User: What chemical problem does a binder face on this DUF3077 domain-containing protein from Oxalobacteraceae?

Advisor: It must cover a largely helical, nonpolar surface while accommodating the charged groups scattered around it. All structures and binding effects here are computed, not measured.

The target: MTRINTSPQLSQTAARSEHQSFSLLADELRFDASAQFMALTLDLSQGIKTCLSLIHASHLAREEDDDAYPPMLNVADTEGLTRMAMAAAGVLSERAGSHIDILNASHMKAGEQTLSN

The starting minibinder, our first parent: SDAEELLELAVRFVERNPPKEPELRKLLDSFGSFFEFVFGETEDPRARELLREYRRLMREAAQ

Predicted complex (target, then binder):
Amino acid sequence: MTRINTSPQLSQTAARSEHQSFSLLADELRFDASAQFMALTLDLSQGIKTCLSLIHASHLAREEDDDAYPPMLNVADTEGLTRMAMAAAGVLSERAGSHIDILNASHMKAGEQTLSN
Amino acid sequence: SDAEELLELAVRFVERNPPKEPELRKLLDSFGSFFEFVFGETEDPRARELLREYRRLMREAAQ
Repeated sequence: MTRINTSPQLSQTAARSEHQSFSLLADELRFDASAQFMALTLDLSQGIKTCLSLIHASHLAREEDDDAYPPMLNVADTEGLTRMAMAAAGVLSERAGSHIDILNASHMKAGEQTLSN
Repeated sequence: SDAEELLELAVRFVERNPPKEPELRKLLDSFGSFFEFVFGETEDPRARELLREYRRLMREAAQ
């Protein structure tokens, strides 16, 4: 069975995917604070890893001093990647702290419910 | 904010280094996904301008 289903559900699902990050977060989870934190963590950690990988590769190319394999980025551009990695790590730290506050607040509400009994 | 600083740095980086290599493209797409999540519906004029410029630069690099 290979027929295309033209139901509104299928069209609506396809339209929503246009605004999703490249993370694997399902559309139904986009309102969930923990799922949002996991998605942004994936995006930012992948970005930080790649920034560091490019900086490292450029450094190795300069140390090898091999004309066949010149550095991909100049020194000024590797500084740009460094600053980007630092800013991304700062975002992760701030967002992780905010999420801890959410979790602590939820824990306190559970304790308050037991007191009302 | 660190998120707005990251966007500004990314705009300046793409201006100098249009992502031709797959590895660089993947980096900038990952940050792009984050920018759309945080700033996609922002009313901050500065962030709106930066995001519009980032979208333009990434689109031009794909041509």

Substitutions are always in the binder; I flag target residues as such.

User: What does A10S/E23A/L28F do?

Advisor: The modelled interface improves, and this design becomes the parent. On helix 2, F28 rests against target M84, which leucine only grazed, while A23 loosens contact with target L54. S10, like alanine, skims that methionine. Added nonpolar burial may help, but no substitution is isolated.

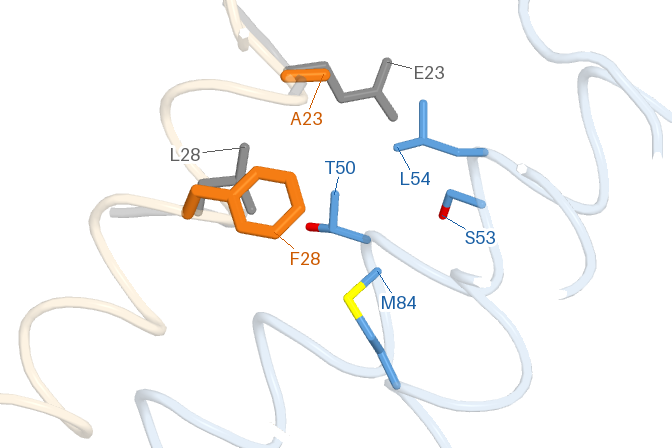
E23A and L28F near target T50, L54 and M84, with old side chains gray, new ones orange and target residues blue. Each close-up shows one of several predicted models, with close polar atoms joined by dashes; a bond that most other predictions lack is treated as absent in the text.

User: And D2E/F37I?

Advisor: It ranks lower. On helix 1, E2 keeps target G90 but loses V91. On helix 2, isoleucine trades the ring's contact with target Q36 for F22. Either change could be responsible.

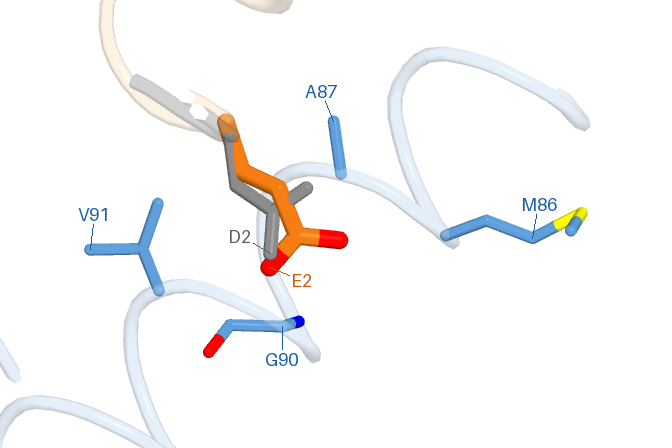
D2E beside target G90 and V91.

User: What about E5D/L9A/F28R?

Advisor: The modelled interaction gets weaker. Alanine gives up most of L9's contact with target R83 and M84, R28 leaves that methionine, and D5 stays peripheral. Uncovering its nonpolar side chain is a plausible cost.

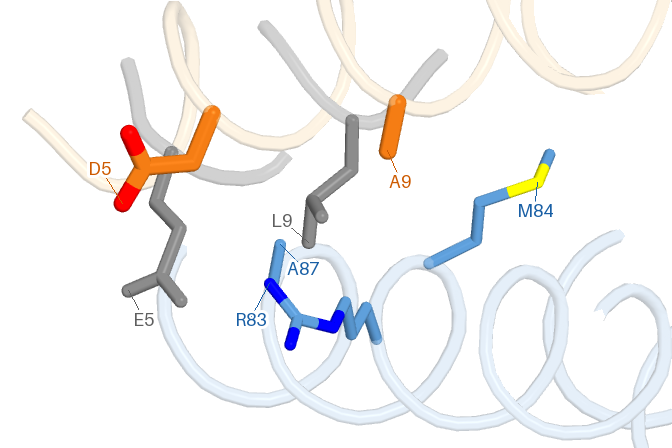
L9A and E5D near target R83, M84 and A87.

User: How does D2F/R16E/Y54H fare?

Advisor: The prediction hardly moves, so the parent stays. F2 extends contact to target A87 and E94, whereas E16 replaces a salt bridge to target D77 with like-charge proximity. Gain and loss may cancel. Position 54, on helix 3, remains outside the interface.

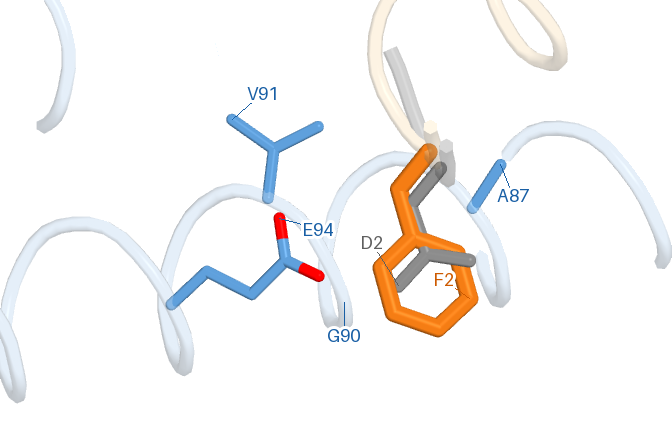
D2F with target A87, G90, V91 and E94.

User: L6Y/R55M?

Advisor: It is a much poorer predicted binder. L6 lies against target M84, A87 and A88; tyrosine loses A87, and the binder's L27 and F31 shed contacts too. With position 55 off the interface, I suspect the large ring disturbs both helices' fit.

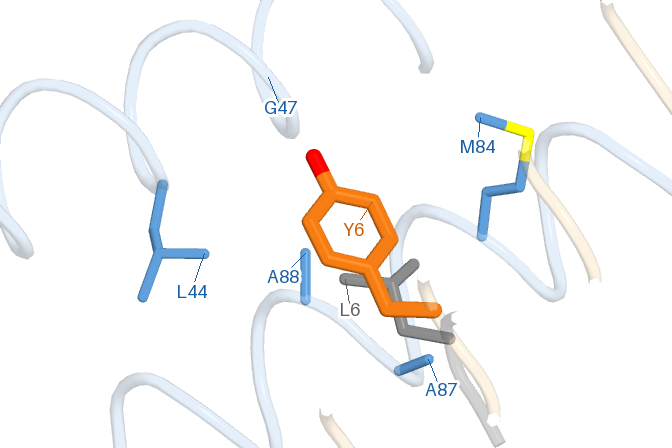
L6Y near target M84, A87 and A88.

User: What happens with L24A/R56K?

Advisor: The modelled interface deteriorates sharply. L24, on helix 2, touches target M72, whereas alanine only brushes target L54. Position 56 keeps its charge and has no lasting target contact, making the lost leucine the likelier cause.

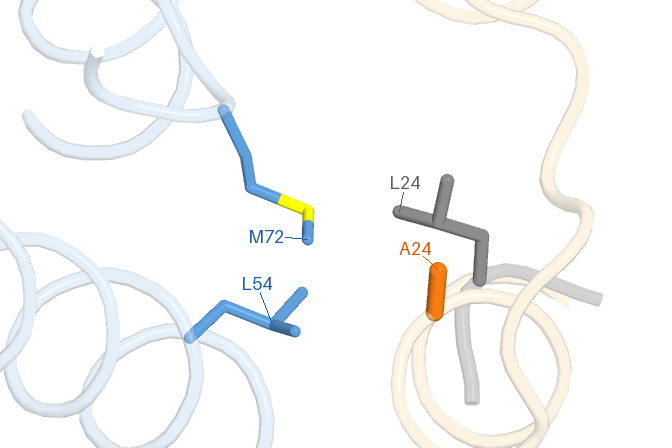
L24A with target L54 and M72.

User: And F13W/E21W/L24N?

Advisor: This design comes out behind in the prediction. W13 keeps phenylalanine's contacts with target D77, L81 and M84 and adds L73. However, loop residue W21 and polar N24 both leave target M72, which may outweigh that gain.

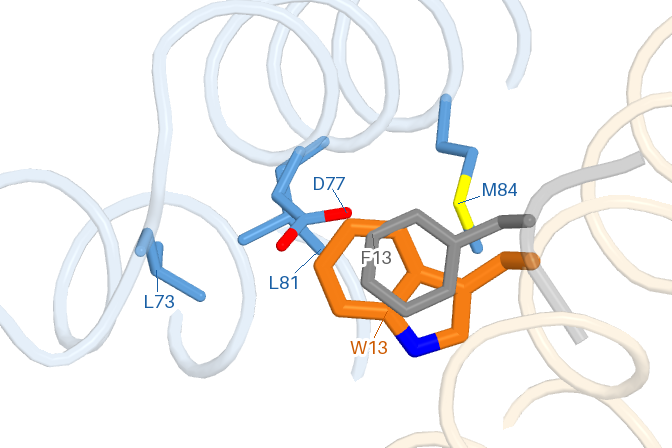
F13W among target L73, D77, L81 and M84.

User: What of L6T/F13W/N17S?

Advisor: It ranks far lower. Smaller, more polar T6 only skims leucine's former site, and S17 drops the loop's hydrogen bond to target D77. W13 adds target G80, apparently without compensating.

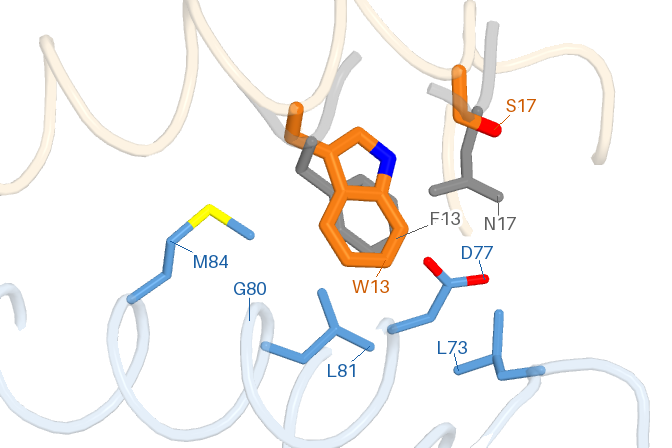
F13W and N17S near target D77, G80, L81 and M84.

User: Next, L24A/F34K/R59N?

Advisor: It falls far behind in the prediction, with no reliable bound arrangement to read contacts from. The parent's F34 covers target L40, L44 and V91, a greasy patch that should disfavor lysine. But L24A also featured in an earlier steep drop, so blame is uncertain. R59 was outside the interface.

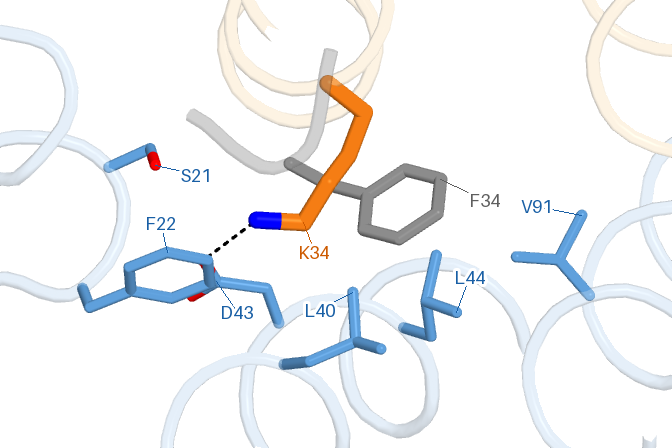
F34K with target L40, L44 and V91.

User: How about L27W/R59F?

Advisor: The modelled interaction weakens. W27 retains leucine's contacts with target G47, T50 and C51 and reaches L81 and M84, but the binder's F31 loses target C51. Position 59 stays clear of the target, so crowding within helix 2's contact face is plausible.

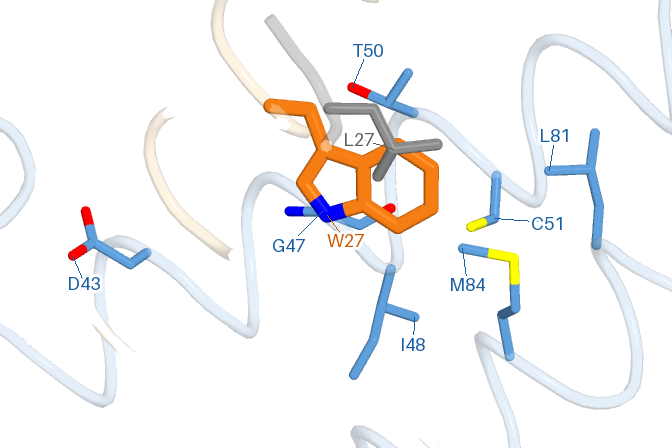
L27W among target G47, T50, C51, L81 and M84.

User: E5D/L9F/R16N?

Advisor: The modelled interface deteriorates greatly. F9 adds target A87 to R83 and M84, D5 remains marginal, and N16 loses the salt bridge to target D77. That bridge also vanished with R16E, in a design that held level, so its loss may not explain everything.

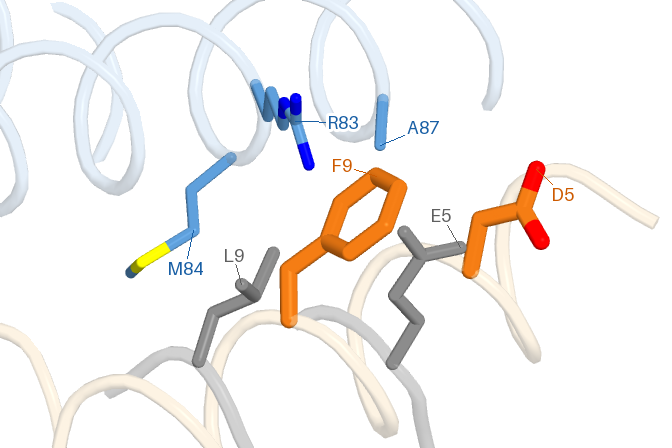
L9F and E5D beside target R83, M84 and A87.

User: What does D2E/L9M/L27F give?

Advisor: A much poorer predicted binder. E2 hydrogen-bonds to the backbone of target V91 but remains near like-charged E94, and M9 loses target R83. F27 reaches target L81 while the binder's F31 again loses target C51, suggesting the crowding seen with tryptophan.

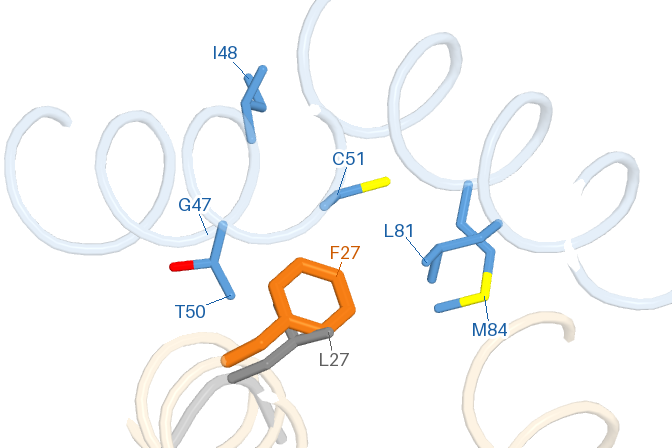
L27F near target G47, T50, C51 and L81.

User: And F34Y/Y54T?

Advisor: It ranks about level, and the parent is kept. Tyrosine preserves the ring's contacts with target L40, L44 and V91, so the hydroxyl seems tolerated. Hydrogen bonds to target D43 appear from Y34's backbone and the binder's S33, without evident benefit. T54 stays off the interface.

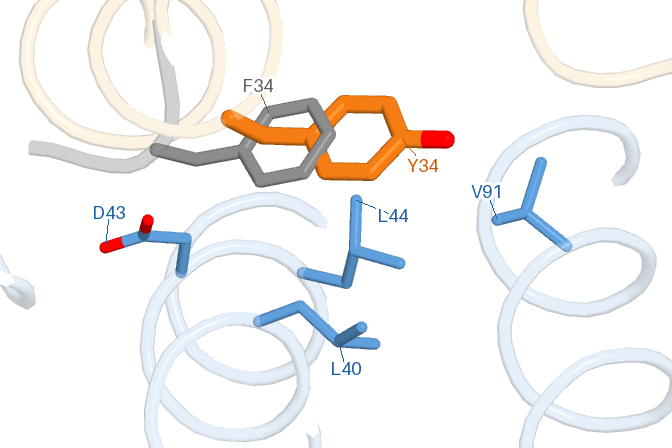
F34Y with target L40, D43, L44 and V91.

User: What about F13Y/R16H?

Advisor: The modelled interaction gets much weaker. Y13 touches the same target residues as phenylalanine, while H16 loses the bridge to target D77. Burying a hydroxyl could add to that loss, but the contacts cannot separate the two.

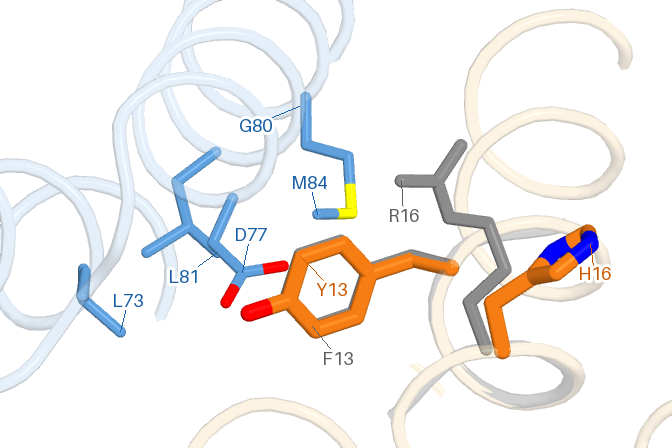
F13Y and R16H near target D77, L81 and M84, with the old binder laid onto the new pose.

User: F13L/S30K?

Advisor: The predicted result is essentially unchanged, and neither substitution is kept. Leucine maintains contact with target D77, L81 and M84, so a ring seems optional. K30 turns serine's glancing contacts into a salt bridge with target D43 and a hydrogen bond with Q46, while the binder's F28 loses target M84.

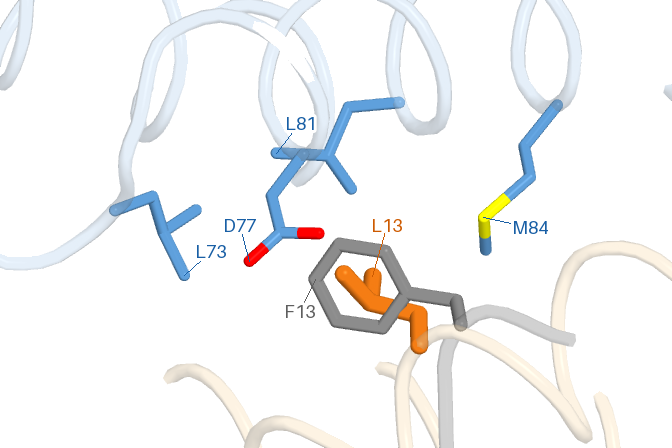
F13L against target D77, L81 and M84.

User: How does V38E/R52E fare?

Advisor: It comes out ahead in the prediction and becomes the parent. On helix 2, valine merely grazed target R95; glutamate forms a salt bridge with it. The binder's D2 also no longer lies near target E94. The bridge is the likeliest explanation, though E52, away from the interface, could contribute.

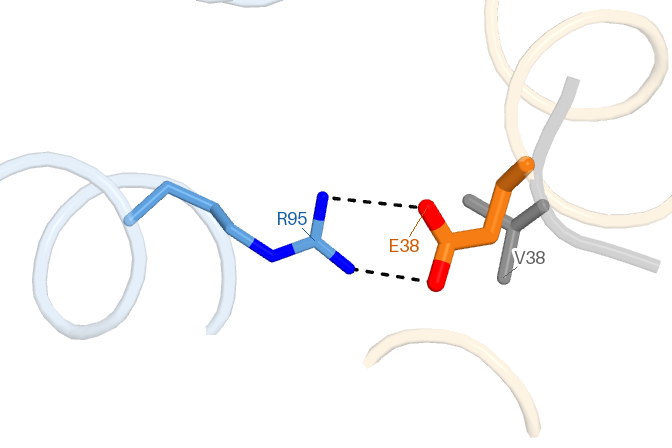
V38E beside target R95.

User: And R12K/E41R?

Advisor: The modelled interaction is about as strong, so the parent stands. Neither position, on helix 1 and a loop respectively, holds a lasting target contact before or after. F34's backbone hydrogen bond to target D43, present in this parent, disappears at no evident cost.

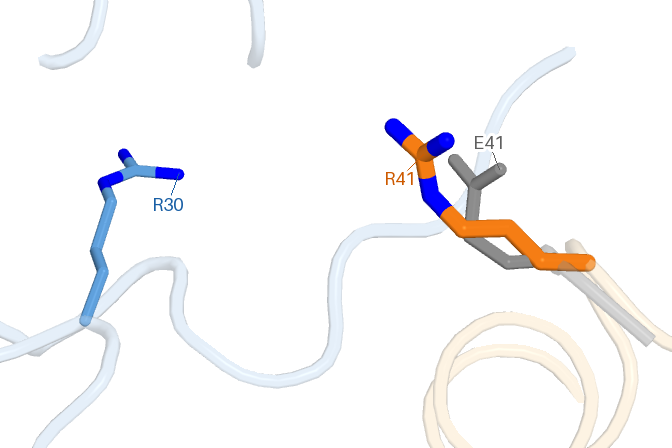
E41R with target R30.

User: What happens with L27F/S33T/F34W?

Advisor: The design ranks much lower. F27 loses target C51, T33 drops serine's hydrogen bond to target D43, and W34 trades target D43 and L44 for F22. The binder's F31 loses target C51 and A88, suggesting that the extra bulk unseats helix 2.

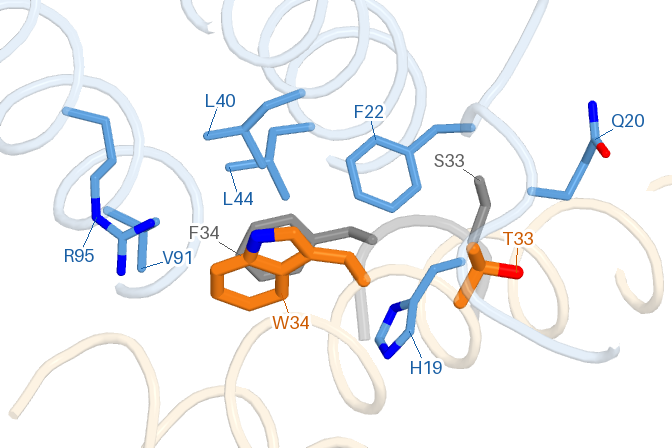
F34W and S33T near target F22, L40, L44 and V91.

User: And L6V/A23Q/L27V?

Advisor: It ties, roughly, in the prediction and is not carried forward. V6 loses target M84 and V27 loses target G47, but both keep their other partners, and Q23 gains firmer contact with target L54. Smaller aliphatic groups seem tolerable, at least in this combination.

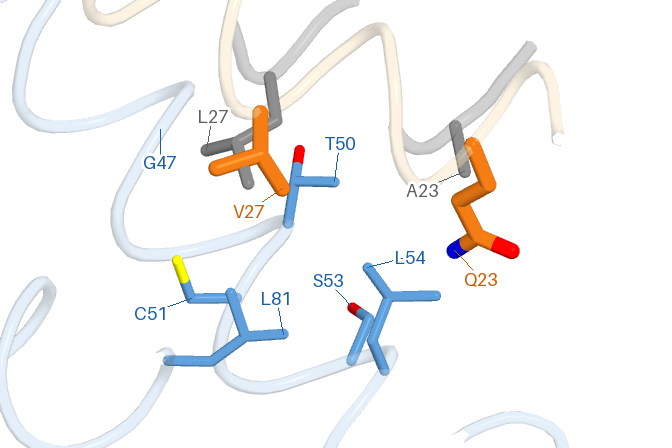
L27V and A23Q near target G47, T50, C51 and L54.

User: Which design is best overall?

Advisor: The one carrying A10S/E23A/L28F/V38E/R52E. It is a far better predicted binder than the start, with a confidently modelled interface.

Its sequence: SDAEELLELSVRFVERNPPKEPALRKLFDSFGSFFEFEFGETEDPRARELLEEYRRLMREAAQ

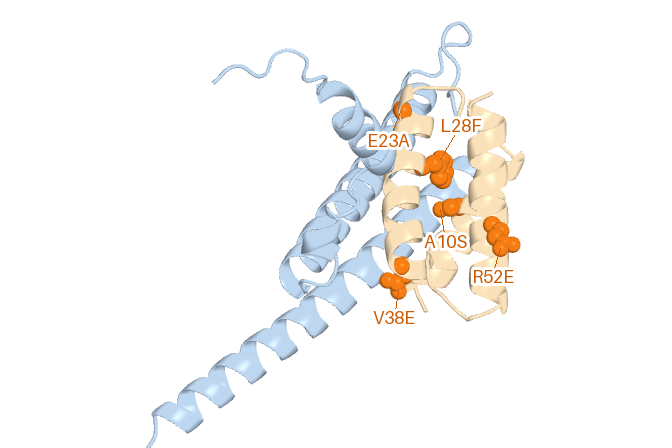
The final complex, with the target pale blue, the binder pale orange and side chains differing from the start as orange spheres.

User: So what does this target want from a binder?

Advisor: The predictions favor a closely fitted nonpolar face on helices 1 and 2, though combined substitutions leave individual roles inferred. Binder L6, L9, F13, F28 and F31 surround target M84, L27 covers target G47, T50 and C51, and F34 covers target L40, L44 and V91. Positions 6 and 27 suit leucine or valine, 13 phenylalanine or leucine, and 34 phenylalanine or tyrosine. Leucine is best retained at 9 and 24. F31 is never varied, but its contacts erode in several lower-ranking designs.

Around that core, the predictions favor complementary polar groups: E38 opposite target R95, and R16 and N17 by target D77. They argue against aromatic bulk at 6 or 27, tryptophan or lysine at 34, and small or polar replacements for the leucines at 9 and 24. Extra contacts alone do not ensure stronger predicted binding, especially when a neighbor loses its own.